Designing a minibinder against a Fusobacterium HEPN family nuclease

Target, a HEPN family nuclease from Fusobacterium: MSIYAGTFDKEFLTRTQKILAEYTGEFKFTLLMNCTLSLICLPIENLKENNTEIIDRVYEKLEELDIEINLIKDKSKALETNYLKLRALRNGIAHLNITPINSDNKLESITIIGETESHNKKYKFTYSEDKLEKFCQELLNIYLDYSKSKINQ

Starting binder: SEELDEDLELLFVDLFIFLAEFYYKNYGVSLEEAIERAREYYEKSYPGDEIVQRAIKEAEEELRQ

The two are predicted to dock like this:
Amino acid sequence: MSIYAGTFDKEFLTRTQKILAEYTGEFKFTLLMNCTLSLICLPIENLKENNTEIIDRVYEKLEELDIEINLIKDKSKALETNYLKLRALRNGIAHLNITPINSDNKLESITIIGETESHNKKYKFTYSEDKLEKFCQELLNIYLDYSKSKINQ
Amino acid sequence: SEELDEDLELLFVDLFIFLAEFYYKNYGVSLEEAIERAREYYEKSYPGDEIVQRAIKEAEEELRQ
Repeated sequence: MSIYAGTFDKEFLTRTQKILAEYTGEFKFTLLMNCTLSLICLPIENLKENNTEIIDRVYEKLEELDIEINLIKDKSKALETNYLKLRALRNGIAHLNITPINSDNKLESITIIGETESHNKKYKFTYSEDKLEKFCQELLNIYLDYSKSKINQ
Repeated sequence: SEELDEDLELLFVDLFIFLAEFYYKNYGVSLEEAIERAREYYEKSYPGDEIVQRAIKEAEEELRQ
């Protein structure tokens, strides 16, 4: 399977939904991170003609889930966009720039630090496992809906 | 279950291939370097997981074809 070839892979999306519902292994959080990375890349890399609308829908889910996003470095003063923030999140995950936050000897949340490719902006994203799982599920739903309209064309 | 294990292996194959292609396209490295970076990522992320290790070998074979 290659999502960079502009080919939608419905089997990937449905398999991901099934596994996230059924997975009981010890690496649930890491699996969620890897799935999130793949799902964020779709609108950035493969849906360019429609990526503004999809980018905004994806970013909207971060806001609906009240996921904490902090701009921690800004050297350019360029306008912040939903696109740049999602690229930063993707980059942070892909580089494993991830820090756990523990409370009472339990993982409470993680922090992902991601930087734009220009190195002018750096963002800190803070997720609980519950919010990351919901975010993944919402992204899967968005892309399954979108793929129905694109594939049938 | 055995069915879930098969689905997991297929998912990890897809996720590994995606990550290797991401490195290849976005960092301009050779395919072999992209595979190596993806392997390091997954070995760090899933230490000792036999399903993941099988999936990595399968994905690497597919990428090298």

All structures here are computed, and every binding outcome is a prediction drawn from their modelled interfaces, not a measurement.

Candidate 1. Is there any predicted binding penalty from mutating the binder's aspartate 7 to glutamate and phenylalanine 12 to leucine?

Prediction: None; it is a bonus. Both positions lie in the binder's first helix. Asp7 forms a salt bridge with target Lys18 and touches Ile19, whereas the longer Glu7 pairs with target Arg15. Leu12 only grazes target Leu31, on which Phe12 rested. Nearby, binder Leu4 gains contact with target Ile19, and binder Leu11 with target Thr16, though binder Tyr41 and Tyr46 each give up a hydrogen bond. Neither mutation can be credited alone. Both are kept, and this becomes the reference, the best design so far, on which new candidates are built.

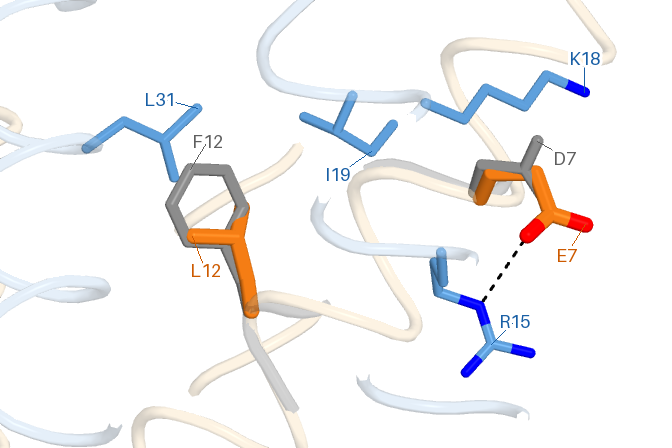
Aspartate 7 to glutamate and phenylalanine 12 to leucine near target Arg15, Lys18, Ile19 and Leu31, with old side chains gray, new ones orange and target residues blue. Throughout, dashed lines are the polar contacts of just the one model drawn; the text goes by what most predictions agree on, which may be fewer bonds.

Candidate 2. Is the leucine 15 to serine variant expected to bind better than the reference?

Prediction: No, it is a large step backward. Leu15, midway along the first helix, nestles against target Phe12, Asn34 and Cys35. With serine, the binder cannot be reliably placed on the target. A small polar side chain probably leaves this largely hydrophobic site unfilled.

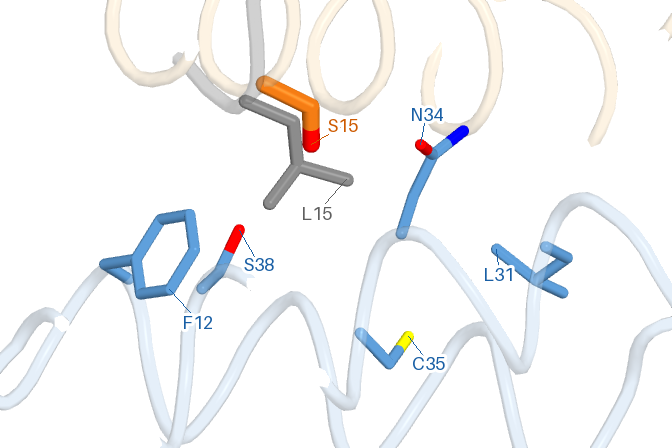
Leucine 15 to serine, with target Phe12, Asn34 and Cys35.

Candidate 3. Could proline 47 to isoleucine boost the binder's predicted affinity?

Prediction: No, it likely reduces binding sharply. Pro47 lies against target Phe27 from the loop after the binder's second helix, and the variant yields no dependable model of the complex. Isoleucine is also nonpolar, so the missing feature may be proline's ring, which restrains the backbone and fits well against aromatic faces.

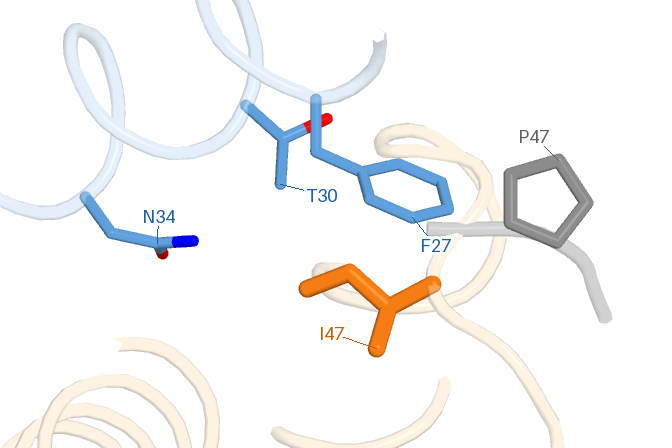
Proline 47 to isoleucine, with target Phe27, Thr30 and Asn34.

Candidate 4. Does leucine 19 to phenylalanine carry a predicted binding penalty?

Prediction: Yes, a penalty. From the first helix, Leu19 just brushes target Leu37, while Phe19 makes fuller contact. At the same time, binder Tyr42 loses its hydrogen bond to target Asn34 and binder Tyr41 takes one up. The larger ring may disturb the arrangement around Asn34 at a cost that outweighs the added contact.

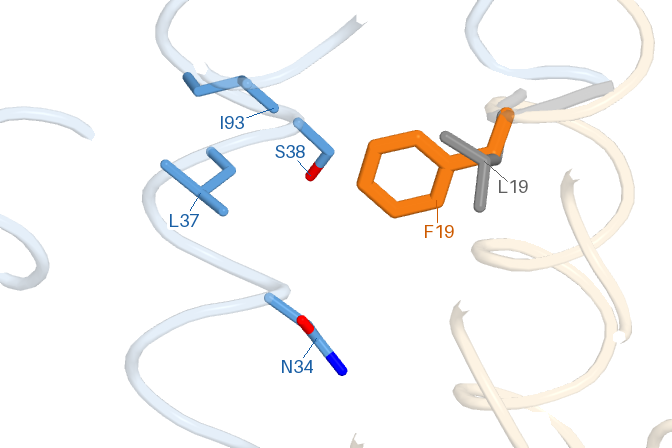
Leucine 19 to phenylalanine, with target Asn34, Leu37 and Ile93.

Candidate 5. Does phenylalanine 22 to arginine improve on the reference in predicted binding?

Prediction: No, it falls far behind. Phe22, late in the first helix, sits among target Cys41, Arg90 and Ala94. With arginine, the binding arrangement becomes uncertain. Putting a positive charge beside Arg90 while removing a hydrophobic ring is a plausible cause.

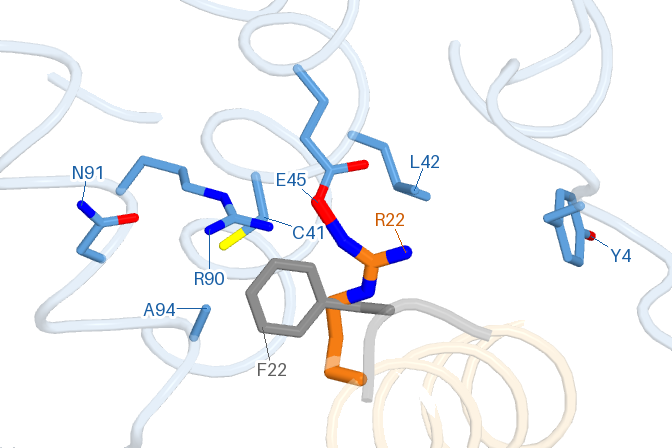
Phenylalanine 22 to arginine, with target Cys41, Arg90 and Ala94.

Candidate 6. Might leucine 11 to isoleucine strengthen modelled binding?

Prediction: No, it likely weakens it greatly. Leu11 reaches from the first helix into a site formed by target Phe12, Arg15, Thr16 and Ile19. The isoleucine variant has no trustworthy placement on the target. Since the two side chains are isomers, shape is the likely issue: isoleucine branches next to the backbone and may not fill the same space.

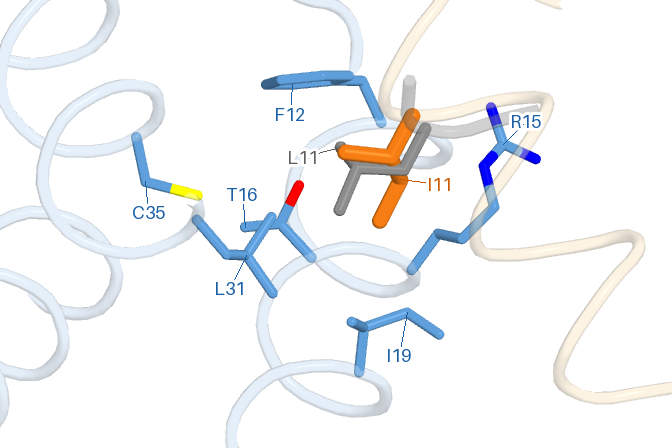
Leucine 11 to isoleucine, with target Phe12, Arg15, Thr16 and Ile19.

Candidate 7. Is any binding penalty expected from leucine 11 to phenylalanine together with proline 47 to isoleucine?

Prediction: Yes, a heavy one. The mutations alter Leu11's site beside target Phe12 and Ile19 and Pro47's contact with target Phe27, and no convincing complex emerges. Phenylalanine may be too bulky, but Ile47 already has this effect alone, so the candidate says little about position 11.

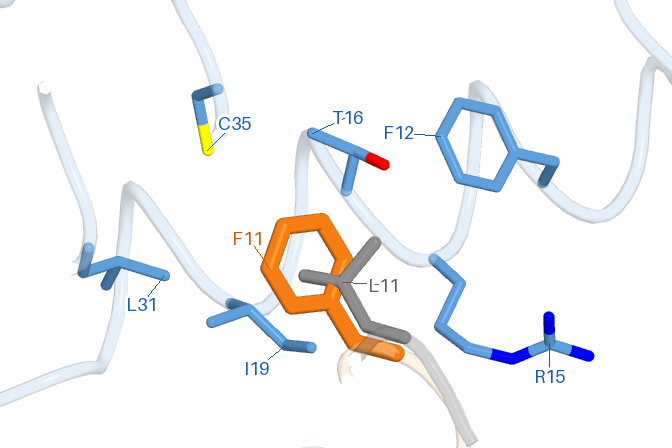
Leucine 11 to phenylalanine, with target Phe12, Arg15, Thr16 and Ile19.

Candidate 8. Is the variant with tyrosine 23 to proline and lysine 25 to glutamine a predicted improvement?

Prediction: No, it is a major setback. In the reference, Tyr23 hydrogen-bonds to the backbone of target Ala94, and Lys25 leans on target Tyr4. The variant cannot be positioned with any certainty. Proline lacks the hydroxyl for that bond and may also distort the first helix, making it the likelier cause, although the mutations are not tested apart.

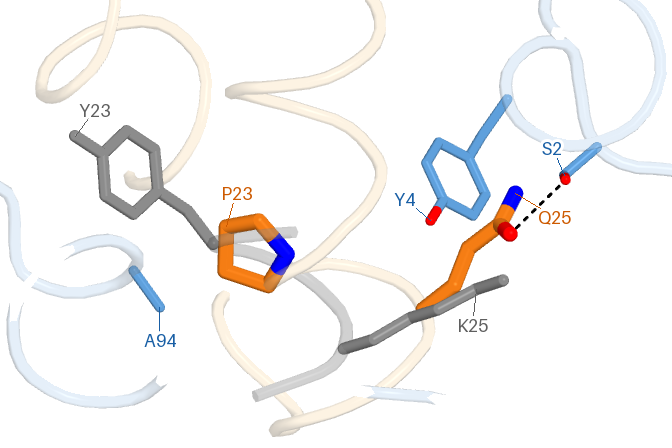
Tyrosine 23 to proline and lysine 25 to glutamine, with target Ser2, Tyr4 and Ala94.

Candidate 9. Could aspartate 14 to serine and leucine 19 to tyrosine raise the computed affinity?

Prediction: No, they likely lower it. In the first helix, Ser14 keeps Asp14's contact with target Phe12 but loses its salt bridge to Arg15. Tyr19 only skims target Asn34, Leu37 and Ile93. As with Phe19, binder Tyr41 replaces Tyr42 in bonding to Asn34, which suggests that an aromatic ring fits poorly here. The lost charge pair may contribute too.

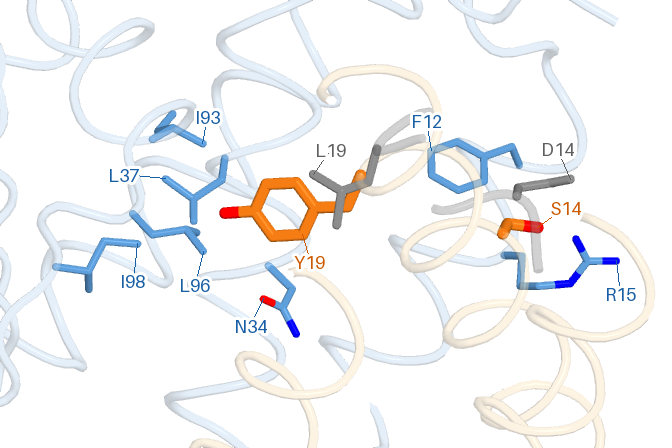
Aspartate 14 to serine and leucine 19 to tyrosine, with target Phe12, Arg15, Asn34, Leu37 and Ile93.

Candidate 10. Is there a modelled binding cost to phenylalanine 18 to tryptophan?

Prediction: Yes, there is a cost. Phe18, in the first helix, touches target Ile3, Tyr4, Leu37, Ser38 and Cys41. Trp18 keeps Ile3 and Tyr4 and adds Phe8, but leaves the helix bearing Leu37, Ser38 and Cys41. The double ring seems too large to sit against that helix.

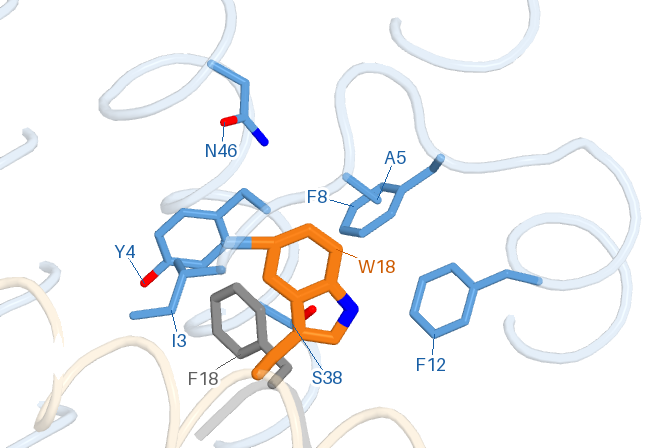
Phenylalanine 18 to tryptophan, with target Ile3, Tyr4, Phe8 and Ser38.

Candidate 11. Is the leucine 4 to methionine variant predicted to outdo the reference?

Prediction: Yes, it is an improvement. Near the start of the first helix, Met4 meets the same target residues as Leu4, namely Ile19 and Glu22, so the contacts do not explain the gain. Its flexible, unbranched chain may simply fit more closely. Met4 joins the reference.

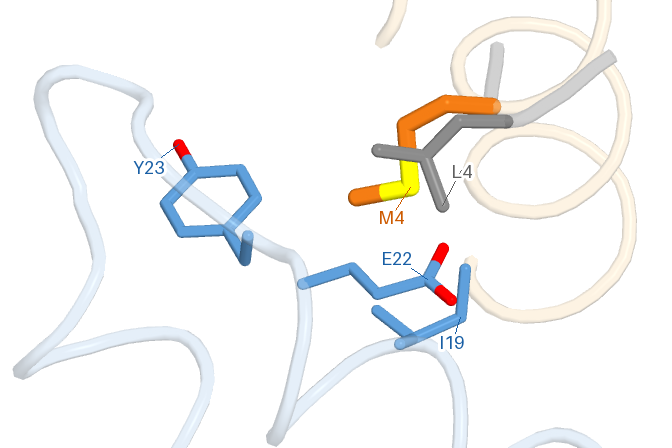
Leucine 4 to methionine, with target Ile19, Glu22 and Tyr23.

Candidate 12. Could tyrosine 27 to aspartate boost predicted binding?

Prediction: Yes, it likely boosts binding a great deal. At the end of the first helix, Tyr27 both hydrogen-bonds to target His95 and rests against it. Asp27 keeps only the hydrogen bond. Binder Phe22 now touches target His95 and leaves Cys41, while binder Tyr23 settles against target Ala94. A compact carboxylate suits a histidine partner, and removing the ring may let its neighbours move in. Asp27 is carried forward.

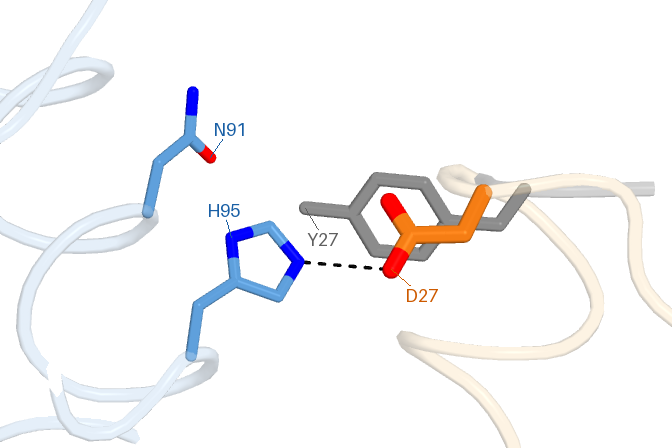
Tyrosine 27 to aspartate, with target Asn91 and His95.

Candidate 13. Any predicted penalty from glutamate 21 to serine plus asparagine 26 to serine?

Prediction: Yes, a large penalty. Both lie late in the first helix. Glu21 hydrogen-bonds to target Ser2 and touches Tyr4, but Ser21 keeps only Tyr4. Ser26 gains a hydrogen bond to target Glu45, which Asn26 hardly reached, and binder Tyr42 loses its bond to target Asn34. The lost hold on Ser2 may matter, but the pair leaves the cause open.

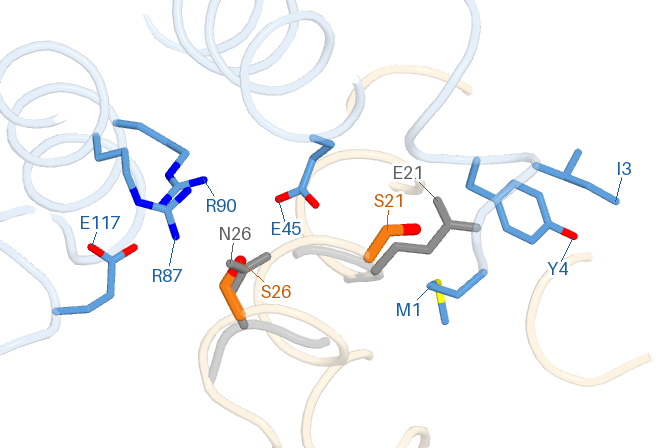
Glutamate 21 to serine and asparagine 26 to serine, with target Tyr4, Glu45, Arg87 and Arg90.

Candidate 14. Should the variant with glutamate 21 to glutamine and tyrosine 41 to leucine bind better than the reference in the models?

Prediction: No, it is much worse. The uncharged Gln21 abandons target Ser2 and Tyr4 for Ile3. In the second helix, Leu41 retains Tyr41's contact with target Leu96 but not with Ala94. The bond from binder Tyr42 to target Asn34 disappears again. Both candidates that replace Glu21 fare badly, hinting that its carboxylate matters, though each carries a second mutation.

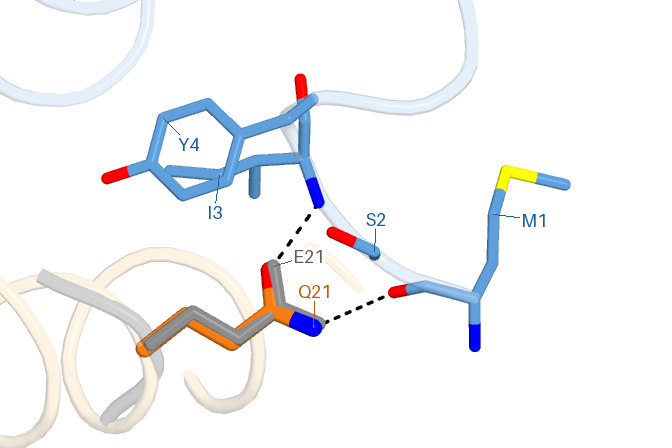
Glutamate 21 to glutamine, with target Ser2, Ile3 and Tyr4.

Candidate 15. Might phenylalanine 18 to isoleucine and lysine 44 to tyrosine increase the expected affinity?

Prediction: Yes, they likely increase it. Ile18 lets go of target Ile3 and Tyr4, gains Phe12, and keeps Ser38 and Cys41, which tryptophan lost. In the second helix, Tyr44 lies against target Leu96, which Lys44 scarcely touched. Binder Met4 also gains target Tyr23, and binder Tyr41 gains target Asn34. Better nonpolar fit at either site could be responsible, and both mutations enter the reference.

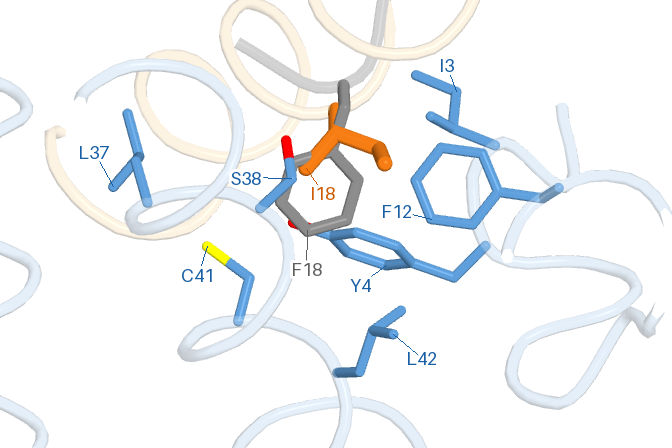
Phenylalanine 18 to isoleucine, with target Ile3, Tyr4, Phe12, Ser38 and Cys41.

Candidate 16. Does isoleucine 17 to alanine bring a computed binding penalty?

Prediction: Yes, a penalty. Ile17, in the first helix, has no consistent contact with the target, while Ala17 touches target Ile3. Some contacts form elsewhere, including a salt bridge from binder Glu3 to target Lys18, but binder Tyr41, Ser45 and Tyr46 lose interactions with target Asn34, Thr30 and Leu31, respectively. The effect appears indirect, perhaps a shift in how the binder sits.

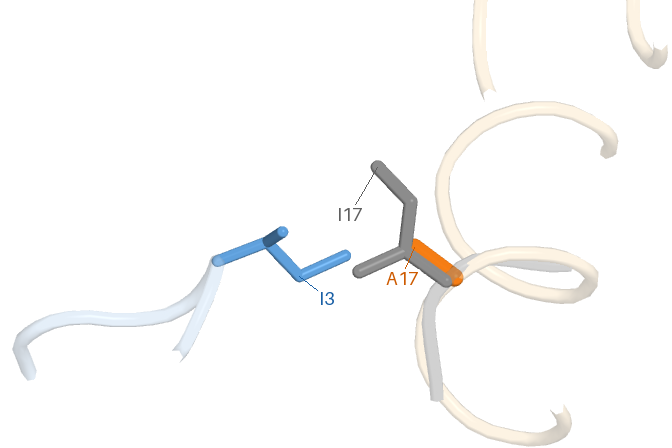
Isoleucine 17 to alanine, with target Ile3.

Candidate 17. Is the variant with asparagine 26 to serine and tyrosine 44 to arginine a predicted improvement on the reference?

Prediction: No, it is on par, and the reference stays. Like Asn26, Ser26 has only glancing contact with target Arg90 and Glu117. Arg44 still lies against target Leu96, presumably using its long nonpolar stem, although binder Tyr41 loses contact with target Asn34. Unless the two effects cancel, Ser26 is tolerated, which points further toward Glu21 in candidate 13.

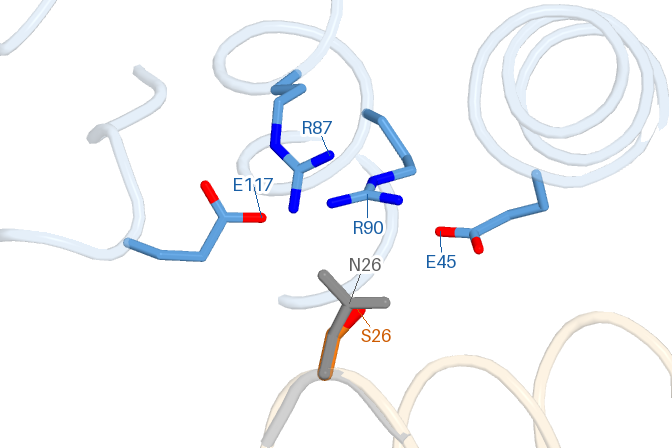
Asparagine 26 to serine, with target Glu45, Arg87, Arg90 and Glu117.

The best design overall is candidate 15, carrying Met4, Glu7, Leu12, Ile18, Asp27 and Tyr44. It is predicted to bind far better than the starting binder, and its interface is modelled with confidence.

Final binder: SEEMDEELELLLVDLFIILAEFYYKNDGVSLEEAIERAREYYEYSYPGDEIVQRAIKEAEEELRQ

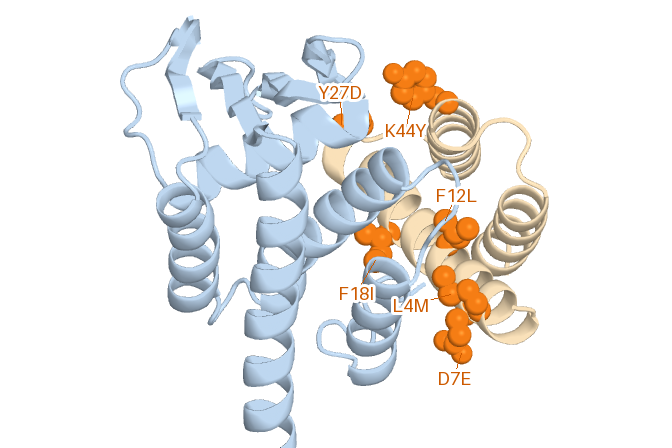
The whole final complex, with the target pale blue, the binder pale orange and side chains that differ from the start as orange spheres.

For this target, the predictions favor a closely fitted nonpolar face along the binder's first helix. That means methionine at 4 against target Ile19, Glu22 and Tyr23, leucines at 11 and 15 around target Phe12, and phenylalanine at 22 beside target Arg90, Ala94 and His95. Isoleucine at 18 suits target Ser38 and Cys41, though it is tested only alongside Tyr44.

Among polar contacts, aspartate at 27 facing target His95 has the clearest support. With less certainty, the predictions favor Glu7 near target Arg15, the retention of Glu21, and Tyr23 bonded to the backbone of target Ala94. In the second helix and following loop, they favor keeping Tyr42's hydrogen bond to target Asn34, tyrosine or arginine at 44 against target Leu96, and proline at 47 against target Phe27.

They disfavor isoleucine at 11 or 47, serine at 15, alanine at 17, tryptophan at 18, aromatic rings at 19, arginine at 22 and probably proline at 23. Across these models, shape and fit count for more than added bulk.